# Minibinder substitutions at the interface with a coenzyme F420-dependent NADP oxidoreductase

The target was a coenzyme F420-dependent NADP oxidoreductase from the Terrabacteria group.

Target sequence: MVNISVFGRGNMGKAVGGVFADAGHEVVHFGHDSQVPDDLGQIVILATQYKDMAAVIDAHKEKLKGKIVIDISNPVNFETMDEMLIPAGTSAAEIFADKLPESTVVKAFNTNFFANLTSKKIADQITTTVQIAGDDEKAKATVSQYIKDAGLGVADVGALKRSRELEAMGYLQILLAVREEVTFQGGYAILK

Starting minibinder: SRELTPGEKKFKEVFDELKKSFEEKGFKISNEELQSYYRQAKKLADKDPSLGEFKAPFLEWVFT

Predicted structure:
């Protein structure tokens, strides 16, 4: 059991926090009006809207030192639904890692709808698999084990720069839902 | 300040009701209920371009 801090009280923040709680961990959620303690535990989840994540990092950078920081974001322009908010050739996860040189950034959960994390199923059929990217193998192994303990599958996609592909996948999955090609219960399944 | 159109009022009602139901029930809303609210809101937004300023916050709430 470890202590886990979640920044954000939206749908994804609650769902991801729920995964770690199901694995037997202590989870605390913070919103914009919360007093943030000095000790955030071992794992910190960035689960605000993407546009707010840099501000959260800047406000709490010292408290994030030495922590595993999980970026769940898809940097989608929800105004246009036709572009990402960051330039090609990088990723949100890499940008946040550059802002946090004393933390270990892991990309995870961004290719899963919150309903699939809650139900642990894609279309009530196939166990939800979380894709994970990061440069620290011990951090990925730790996070992967907690996801498995919650009854979900895990696929390690490699180095943190694979976040470029994961964020494109997440964006495309959102577009599929907007186009009504999938429902909230559907989406990507990884068959091993 | 401007009054909302009937379409904007209906969109806001559906969205507010979904948010309230989700908060009250946590993640225990049935998948059918969640889909029903989502389809209602999306149908209104897709058929009425004047609802653009309501559409983006709704989509962002759904997916984040």
């Amino acid at each position: 059991m470890v202590n886990i801090s979640v920044f954000g009280r939206g749908n994804m923040g609650k769902a991801v926090g729920g995964v770690f709680a199901d694995a037997g961990h202590e989870v605390v959620h913070f919103g914009h009006d919360s007093q943030v303690p000095d000790d955030l535990g071992q794992i910190v989840i960035l689960a605000t809207q993407y546009k707010d994540m840099a501000a959260v990092i800047d406000a709490h950078k010292e408290k994030l030192k030495g922590k595993i920081v999980i970026d769940i974001s898809n940097p989608v322009n929800f105004e246009t639904m036709d572009e990402m908010l960051i330039p090609a050739g990088t990723s949100a996860a890499e940008i946040f890692a550059d802002k946090l040189p004393e933390s270990t950034v892991v990309k995870a959960f961004n290719t899963n709808f919150f309903a699939n994390l809650t139900s642990k199923k894609i279309a009530d059929q196939i166990t939800t698999t979380v894709q994970i990217a990061g440069d620290d193998e011990k951090a990925k192994a730790t996070v992967s084990q907690y996801i498995k303990d919650a009854g979900l599958g895990v696929a390690d996609v490699g180095a943190l720069k694979r976040s470029r592909e994961l964020e494109a996948m997440g964006y495309l999955q959102i577009l599929l839902a907007v186009r009504e090609e999938v429902t909230f219960q559907g989406g990507y399944a990884i068959l091993k | 300040s401007r009054e909302l159109t009937p379409g904007e009022k209906k969109f806001k009602e559906v969205f507010d009701e979904l948010k309230k139901s989700f908060e009250e029930k946590g993640f225990k809303i049935s998948n059918e209920e969640l889909q029903s609210y989502y389809r209602q809101a999306k149908k209104l937004a897709d058929k009425d371009p004047s609802l653009g300023e309501f559409k983006a916050p709704f989509l962002e709430w759904v997916f984040t």

All structures and outcomes were computed, and none was confirmed by experiment.

## Helix 3 and the neighbouring helices

The first variant was N31S+L59D. In the starting binder, Asn31 of helix 2 lay against target Gln185, and Leu59 of helix 3 against target Met81. Under N31S+L59D, predicted affinity went down. The variant could not be placed reliably on the target. A carboxylate facing methionine is a plausible cause, although the two substitutions were not separated.

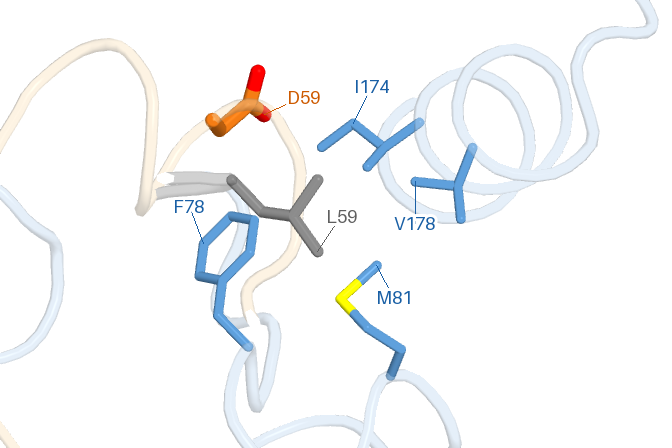
L59D overlaid on the earlier pose near target Phe78, Met81 and Val178, with the old side chain gray, the new one orange and target residues blue. Throughout, dashed lines are the polar contacts of just the one model drawn; the description keeps to bonds found in a majority of the models.

E32R+E60I replaced binder Glu32, which grazed target Gln185, and binder Glu60, which touched target Gln49 and Phe78 and formed a salt bridge with target Lys51. The variant showed a loss of predicted affinity. Its binding position was uncertain. Isoleucine cannot pair with lysine, which may have mattered, but the charge reversal at position 32 could also have contributed.

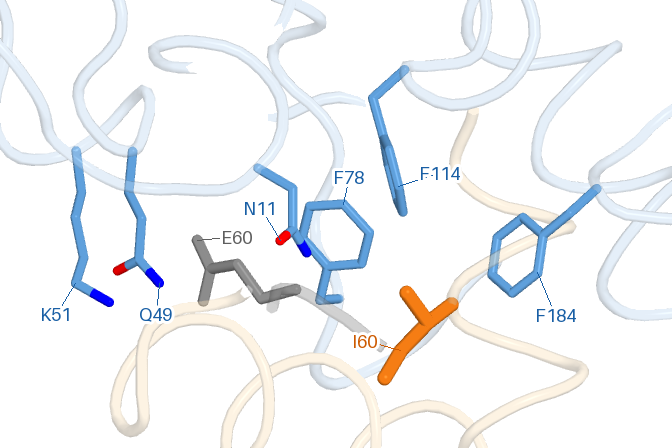
E60I overlaid on the earlier pose, beside target Gln49, Lys51 and Phe78.

F63I altered binder Phe63, which sat in a hydrophobic pocket formed by target Phe78, Phe113, Ile174, Ala177, Val178 and Phe184. In the prediction, the variant seemed to bind about as strongly as the running best, and it was not kept. Isoleucine reached only Phe78, Ile174 and Phe184 of that pocket. Binder Leu34 and Lys42 also lost contacts, while binder Tyr38 gained a hydrogen bond to the backbone of target Val178 that may have offset the reduced packing.

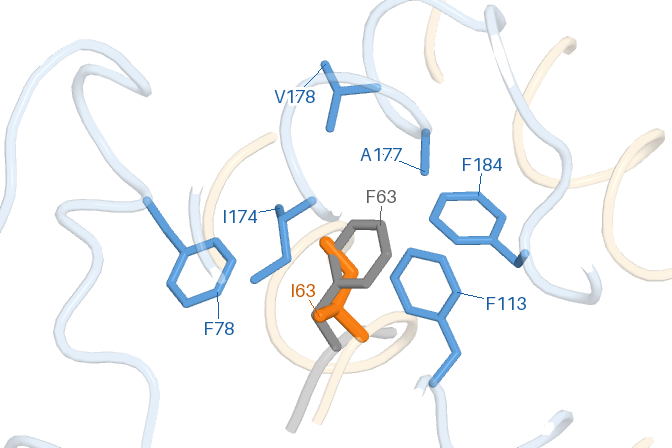
F63I among target Phe78, Phe113, Ile174 and Phe184.

E60P changed only binder Glu60, the salt-bridge partner of target Lys51. The substitution appeared to leave modelled affinity lower. No dependable complex emerged. Proline removes the charge and lacks the backbone amide hydrogen used within a helix, so it may have both broken the ion pair and distorted helix 3.

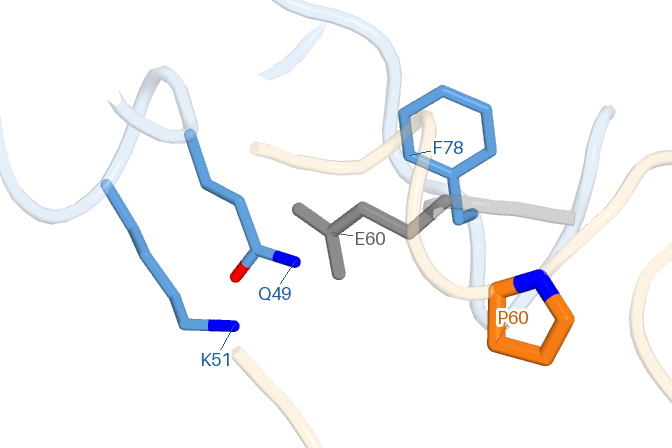
E60P superimposed on the earlier pose, with target Gln49, Lys51 and Phe78.

E23Q neutralized binder Glu23, a helix 1 residue with no persistent target contact. The prediction was no change in binding, and the substitution was not retained. Glutamine made no lasting contact either, which suggested that the charge at this position mattered little to the interface.

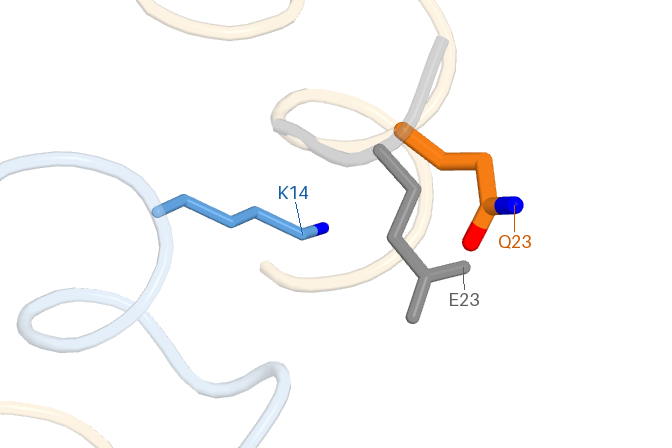
E23Q shown with target Lys14.

Q35K+W61S replaced binder Gln35, which rested on target Thr183, and binder Trp61, whose backbone formed a hydrogen bond with target Asn11. Under this pair, computed affinity fell. The bound geometry was too uncertain to assign contacts. Serine can make the same backbone bond in principle, but it favors helices less and might have loosened the end of helix 3. An effect of the new lysine could not be excluded.

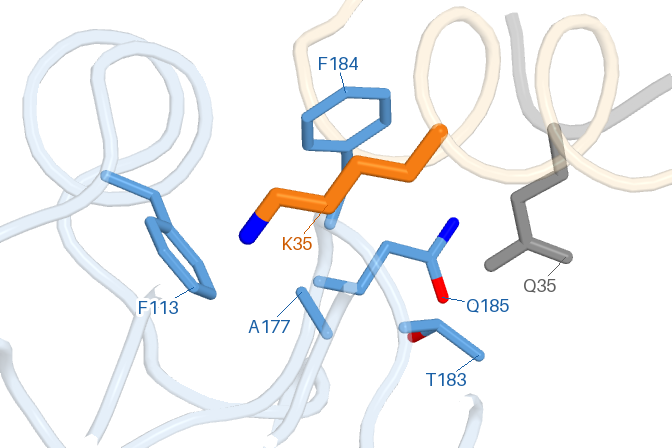
Q35K overlaid on the earlier pose, near target Thr183, Phe184 and Gln185.

A56F+V62R enlarged binder Ala56, which lay against target Phe78 and Glu79, and binder Val62, which met target Phe184. The result was a predicted affinity loss. No reliable binding arrangement was found. Crowding at position 56 or a charge on the nonpolar contact at position 62 could each have been responsible.

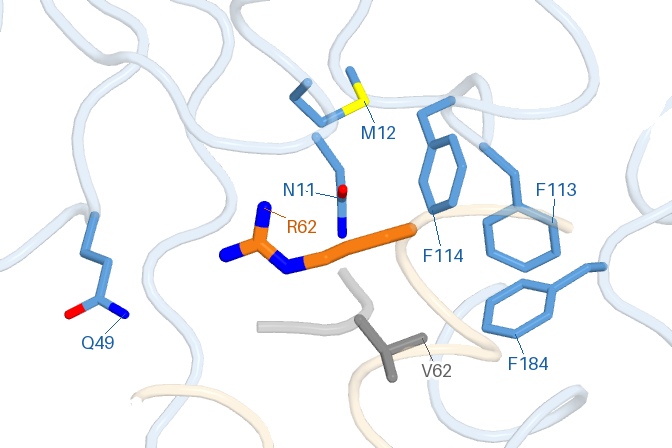
V62R superimposed on the earlier pose, with target Asn11, Phe113, Phe114 and Phe184.

F63R put arginine in place of binder Phe63, the occupant of the pocket around target Phe113 and Ile174. As modelled, the variant seemed to bind less strongly than the running best, which was still the starting design. Its placement was unresolved. Since isoleucine had been tolerated here, the likely cost was burying a charge among nonpolar side chains.

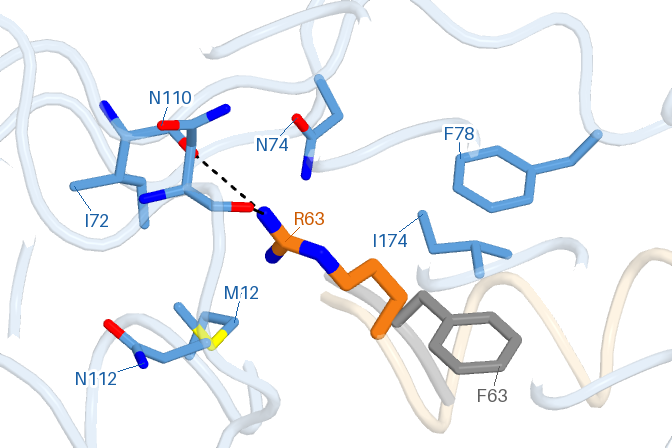
F63R shown with target Met12, Asn74, Phe78 and Ile174.

## The loop after helix 1 and the C-terminal end

F27L+V62I changed binder Phe27, a loop residue touching target Lys14, Ala15, Phe114 and Thr118, together with binder Val62, next to target Phe184. The pair appeared to leave predicted affinity higher, and it became the running best. Binder Leu27 kept only the contact with target Thr118, while binder Ile62 stayed on target Phe184. Binder Tyr38 now lay against target Val178 and Glu180 and hydrogen-bonded to the Val178 backbone, as binder Lys42 lost its packing there. A larger aliphatic side chain at position 62 may have fitted the aromatic ring better, but neither substitution was tested alone.

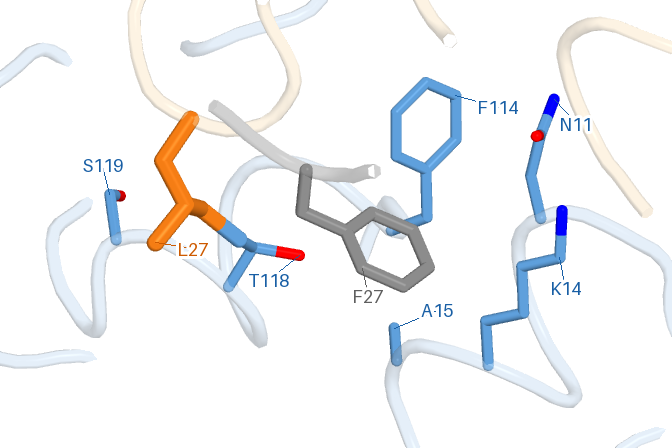
F27L beside target Lys14, Ala15, Phe114 and Thr118.

On this new background, E60T+F63M replaced binder Glu60, which paired with target Lys51 and touched target Gln49 and Phe78, along with the binder's pocket residue Phe63. The prediction was a worse binder. Threonine retained only target Gln49, and methionine remained in the pocket without reaching target Ala177 or Val178. Binder Ala56 and Leu59 also lost contact with target Phe78. Because reduced pocket contact had been tolerated in F63I, the missing salt bridge and the thinner packing on Phe78 were plausible causes, though neither was isolated.

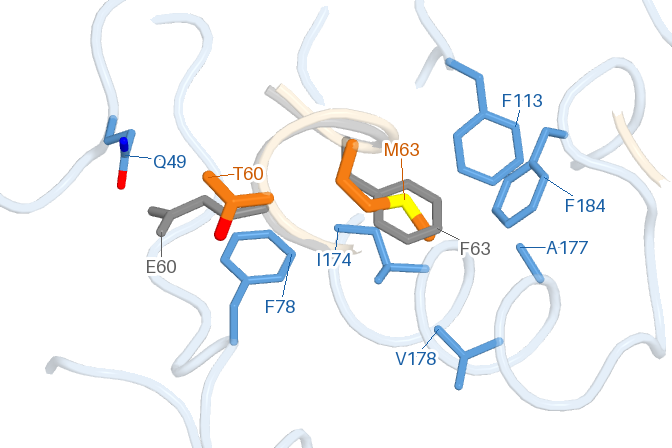
F63M and E60T with target Gln49, Phe78, Phe113, Ile174 and Phe184.

T64Q altered the binder's terminal Thr64, which touched target Phe78 and shared a backbone-to-backbone hydrogen bond with target Met12. Under T64Q, predicted affinity dropped. Glutamine lay against target Gln49 and Phe78, but the hydrogen bond was gone. Accommodating the longer side chain probably shifted the terminal backbone away from its partner.

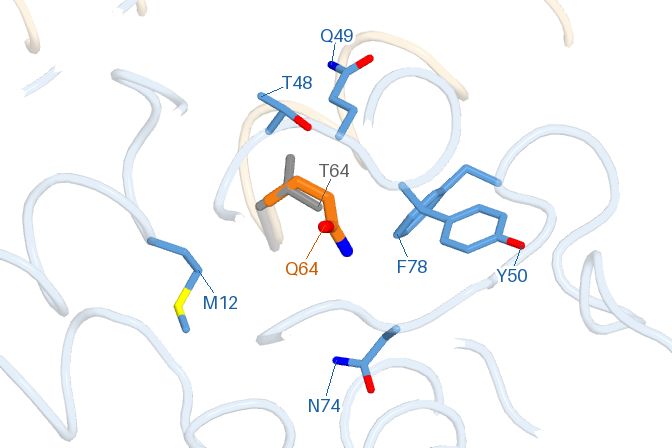
T64Q near target Met12, Gln49 and Phe78.

I29M exchanged binder Ile29, a loop residue that had no consistent contact with the target. The variant reached parity in predicted affinity and was not carried forward. Methionine likewise found no stable partner. Binder Phe22 lost its contact with target Phe114 at no evident cost.

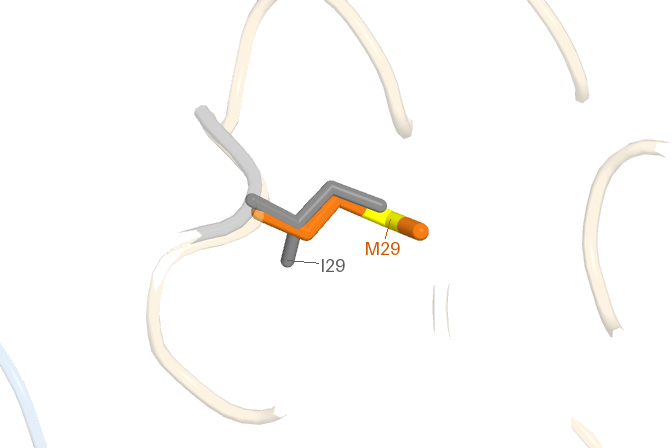
I29M with the earlier binder overlaid on the new pose and no target residue near enough to draw.

I62L replaced binder Ile62, which lay against target Phe184, with its isomer. This variant was predicted to bind more strongly than the running best and took its place. Leucine kept the same target contact, while target Asn11 gained packing from binder Leu27 and lost it from binder Trp61. As size was unchanged, shape was the likely explanation. Unlike valine and isoleucine, leucine is unbranched at the beta carbon and generally sits more comfortably in a helix.

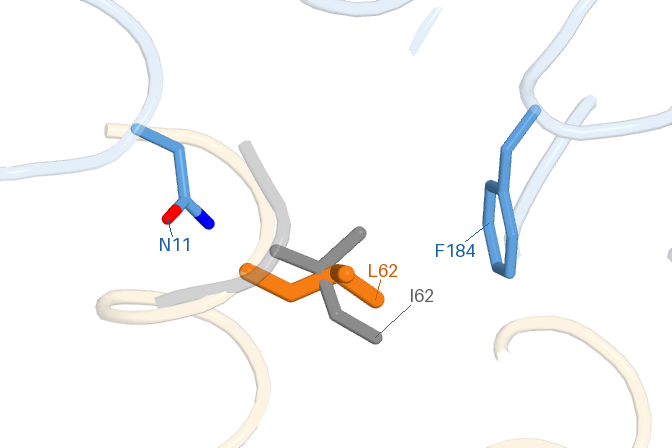
I62L with target Asn11 and Phe184.

F63W enlarged the ring of binder Phe63, still enclosed by the target pocket that included Phe78, Val178 and Phe184. The substitution appeared to leave computed affinity far lower. Tryptophan kept most pocket contacts but lost target Val178. Target Asn11 also lost both its contact with binder Leu27 and its hydrogen bond to the backbone of binder Trp61. The indole was probably too bulky to fit without displacing the end of helix 3.

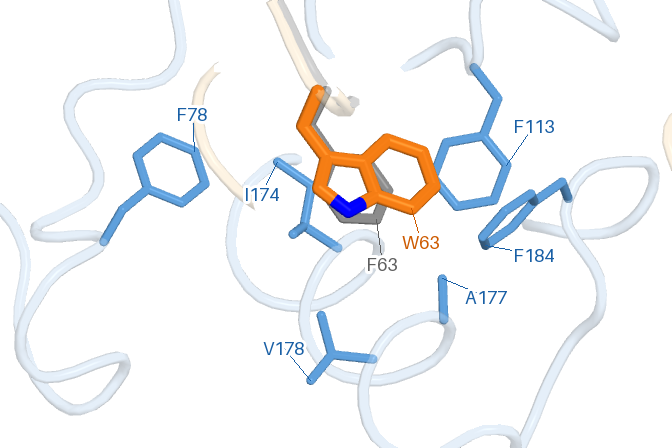
F63W among target Phe78, Phe113, Ile174, Val178 and Phe184.

## The flanks of the interface

F22V shortened binder Phe22 in helix 1, whose ring rested on target Asn11 and Phe114. The prediction was a better binder, and F22V joined the running best. Valine only brushed target Asn11. Binder Trp61 regained its packing on that residue, and binder Leu34 lost contact with target Phe114. These contacts did not clearly explain the gain, although removing the ring may have let neighbouring side chains settle more favorably.

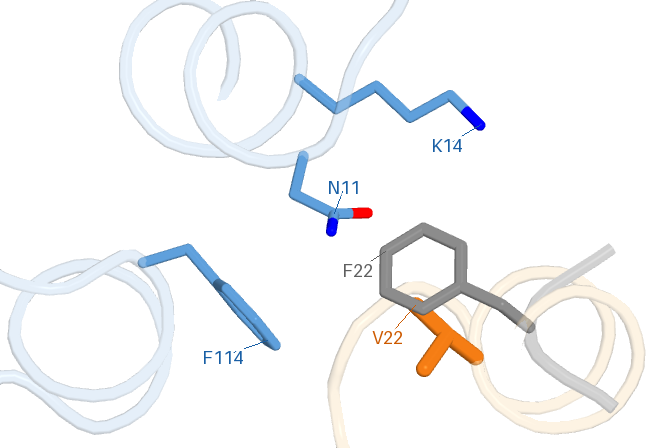
F22V near target Asn11, Lys14 and Phe114.

V22R then replaced binder Val22, with its marginal contact to target Asn11. Under V22R, predicted affinity fell sharply. Arginine made no sustained contact, and binder Leu27 came away from target Asn11, Ala15 and Phe114. New interactions, from binder Gln35 to target Thr183 and Phe184 and from binder Lys42 to target Glu180, did not compensate. The long, charged side chain may have tilted the binder toward helix 2 at the expense of the loop.

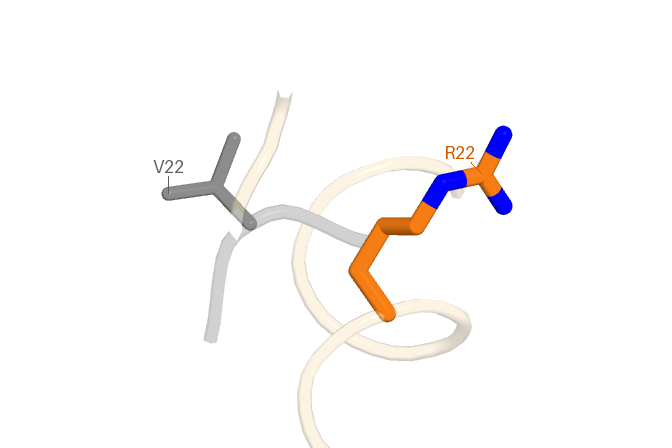
V22R with the earlier binder superimposed on the new pose and no target residue within drawing range.

N31Y+L59F introduced aromatic rings at binder Asn31, which by then touched target Thr183 and Gln185, and binder Leu59, which touched target Phe78 and Met81. The variant showed a large loss of predicted affinity. Tyrosine kept only target Gln185, and phenylalanine stayed on target Phe78 but traded Met81 for Val178. Binder Leu27 also lost target Asn11. The added bulk may have disturbed the seating of the binder, but the effect could not be assigned to either position.

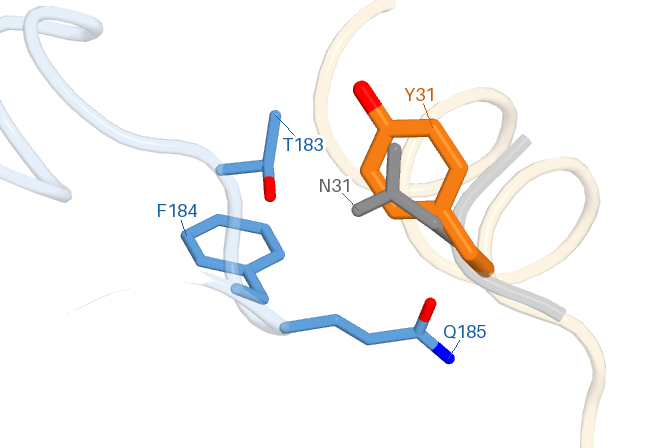
N31Y beside target Thr183, Phe184 and Gln185.

## The interface as a whole

The best design overall carried F22V+F27L+V62L relative to the start, with position 62 having passed through isoleucine. It was predicted to bind far better than the starting design, and its interface was modelled with confidence.

Final minibinder: SRELTPGEKKFKEVFDELKKSVEEKGLKISNEELQSYYRQAKKLADKDPSLGEFKAPFLEWLFT

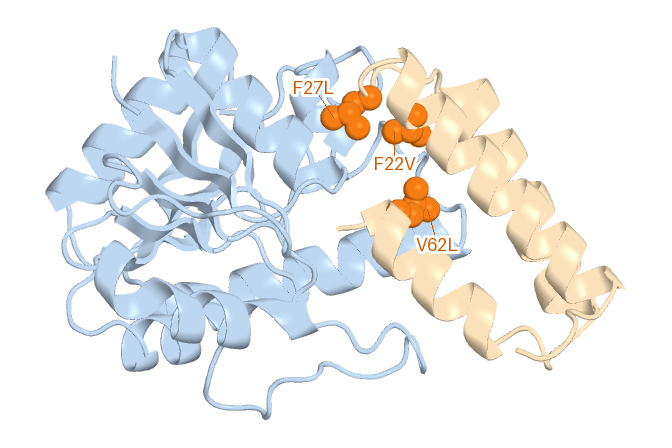
The final complex, with the target pale blue, the binder pale orange and the side chains of F22V, F27L and V62L as orange spheres.

The predictions favored a binder anchored by the end of helix 3, with Phe63 in the target pocket lined by Phe78, Phe113, Ile174, Ala177, Val178 and Phe184. Isoleucine was tolerated there, whereas arginine and especially tryptophan were disfavored. Leucine was preferred at binder position 62, against target Phe184. Around this nonpolar core, the favored designs kept binder Glu60 paired with target Lys51, along with the backbone hydrogen bonds from binder Trp61 and Thr64 to target Asn11 and Met12, respectively.

On the flanks, the predictions favored modest aliphatic side chains: valine at binder position 22 and, though tested only in a pair, leucine at position 27, facing the target surface around Asn11 and Phe114. Binder Ala56 and Leu59 covered target Phe78, while helix 2 of the final binder set Tyr38 against target Val178 and Phe184 and paired Arg39 with target Glu180. The changes to avoid for predicted affinity were arginine at positions 22 and 63, extra bulk in the pocket, proline at position 60 and glutamine at the terminus. Paired substitutions argued more tentatively against charge at positions 59 and 62 and against aromatic rings at positions 31, 56 and 59.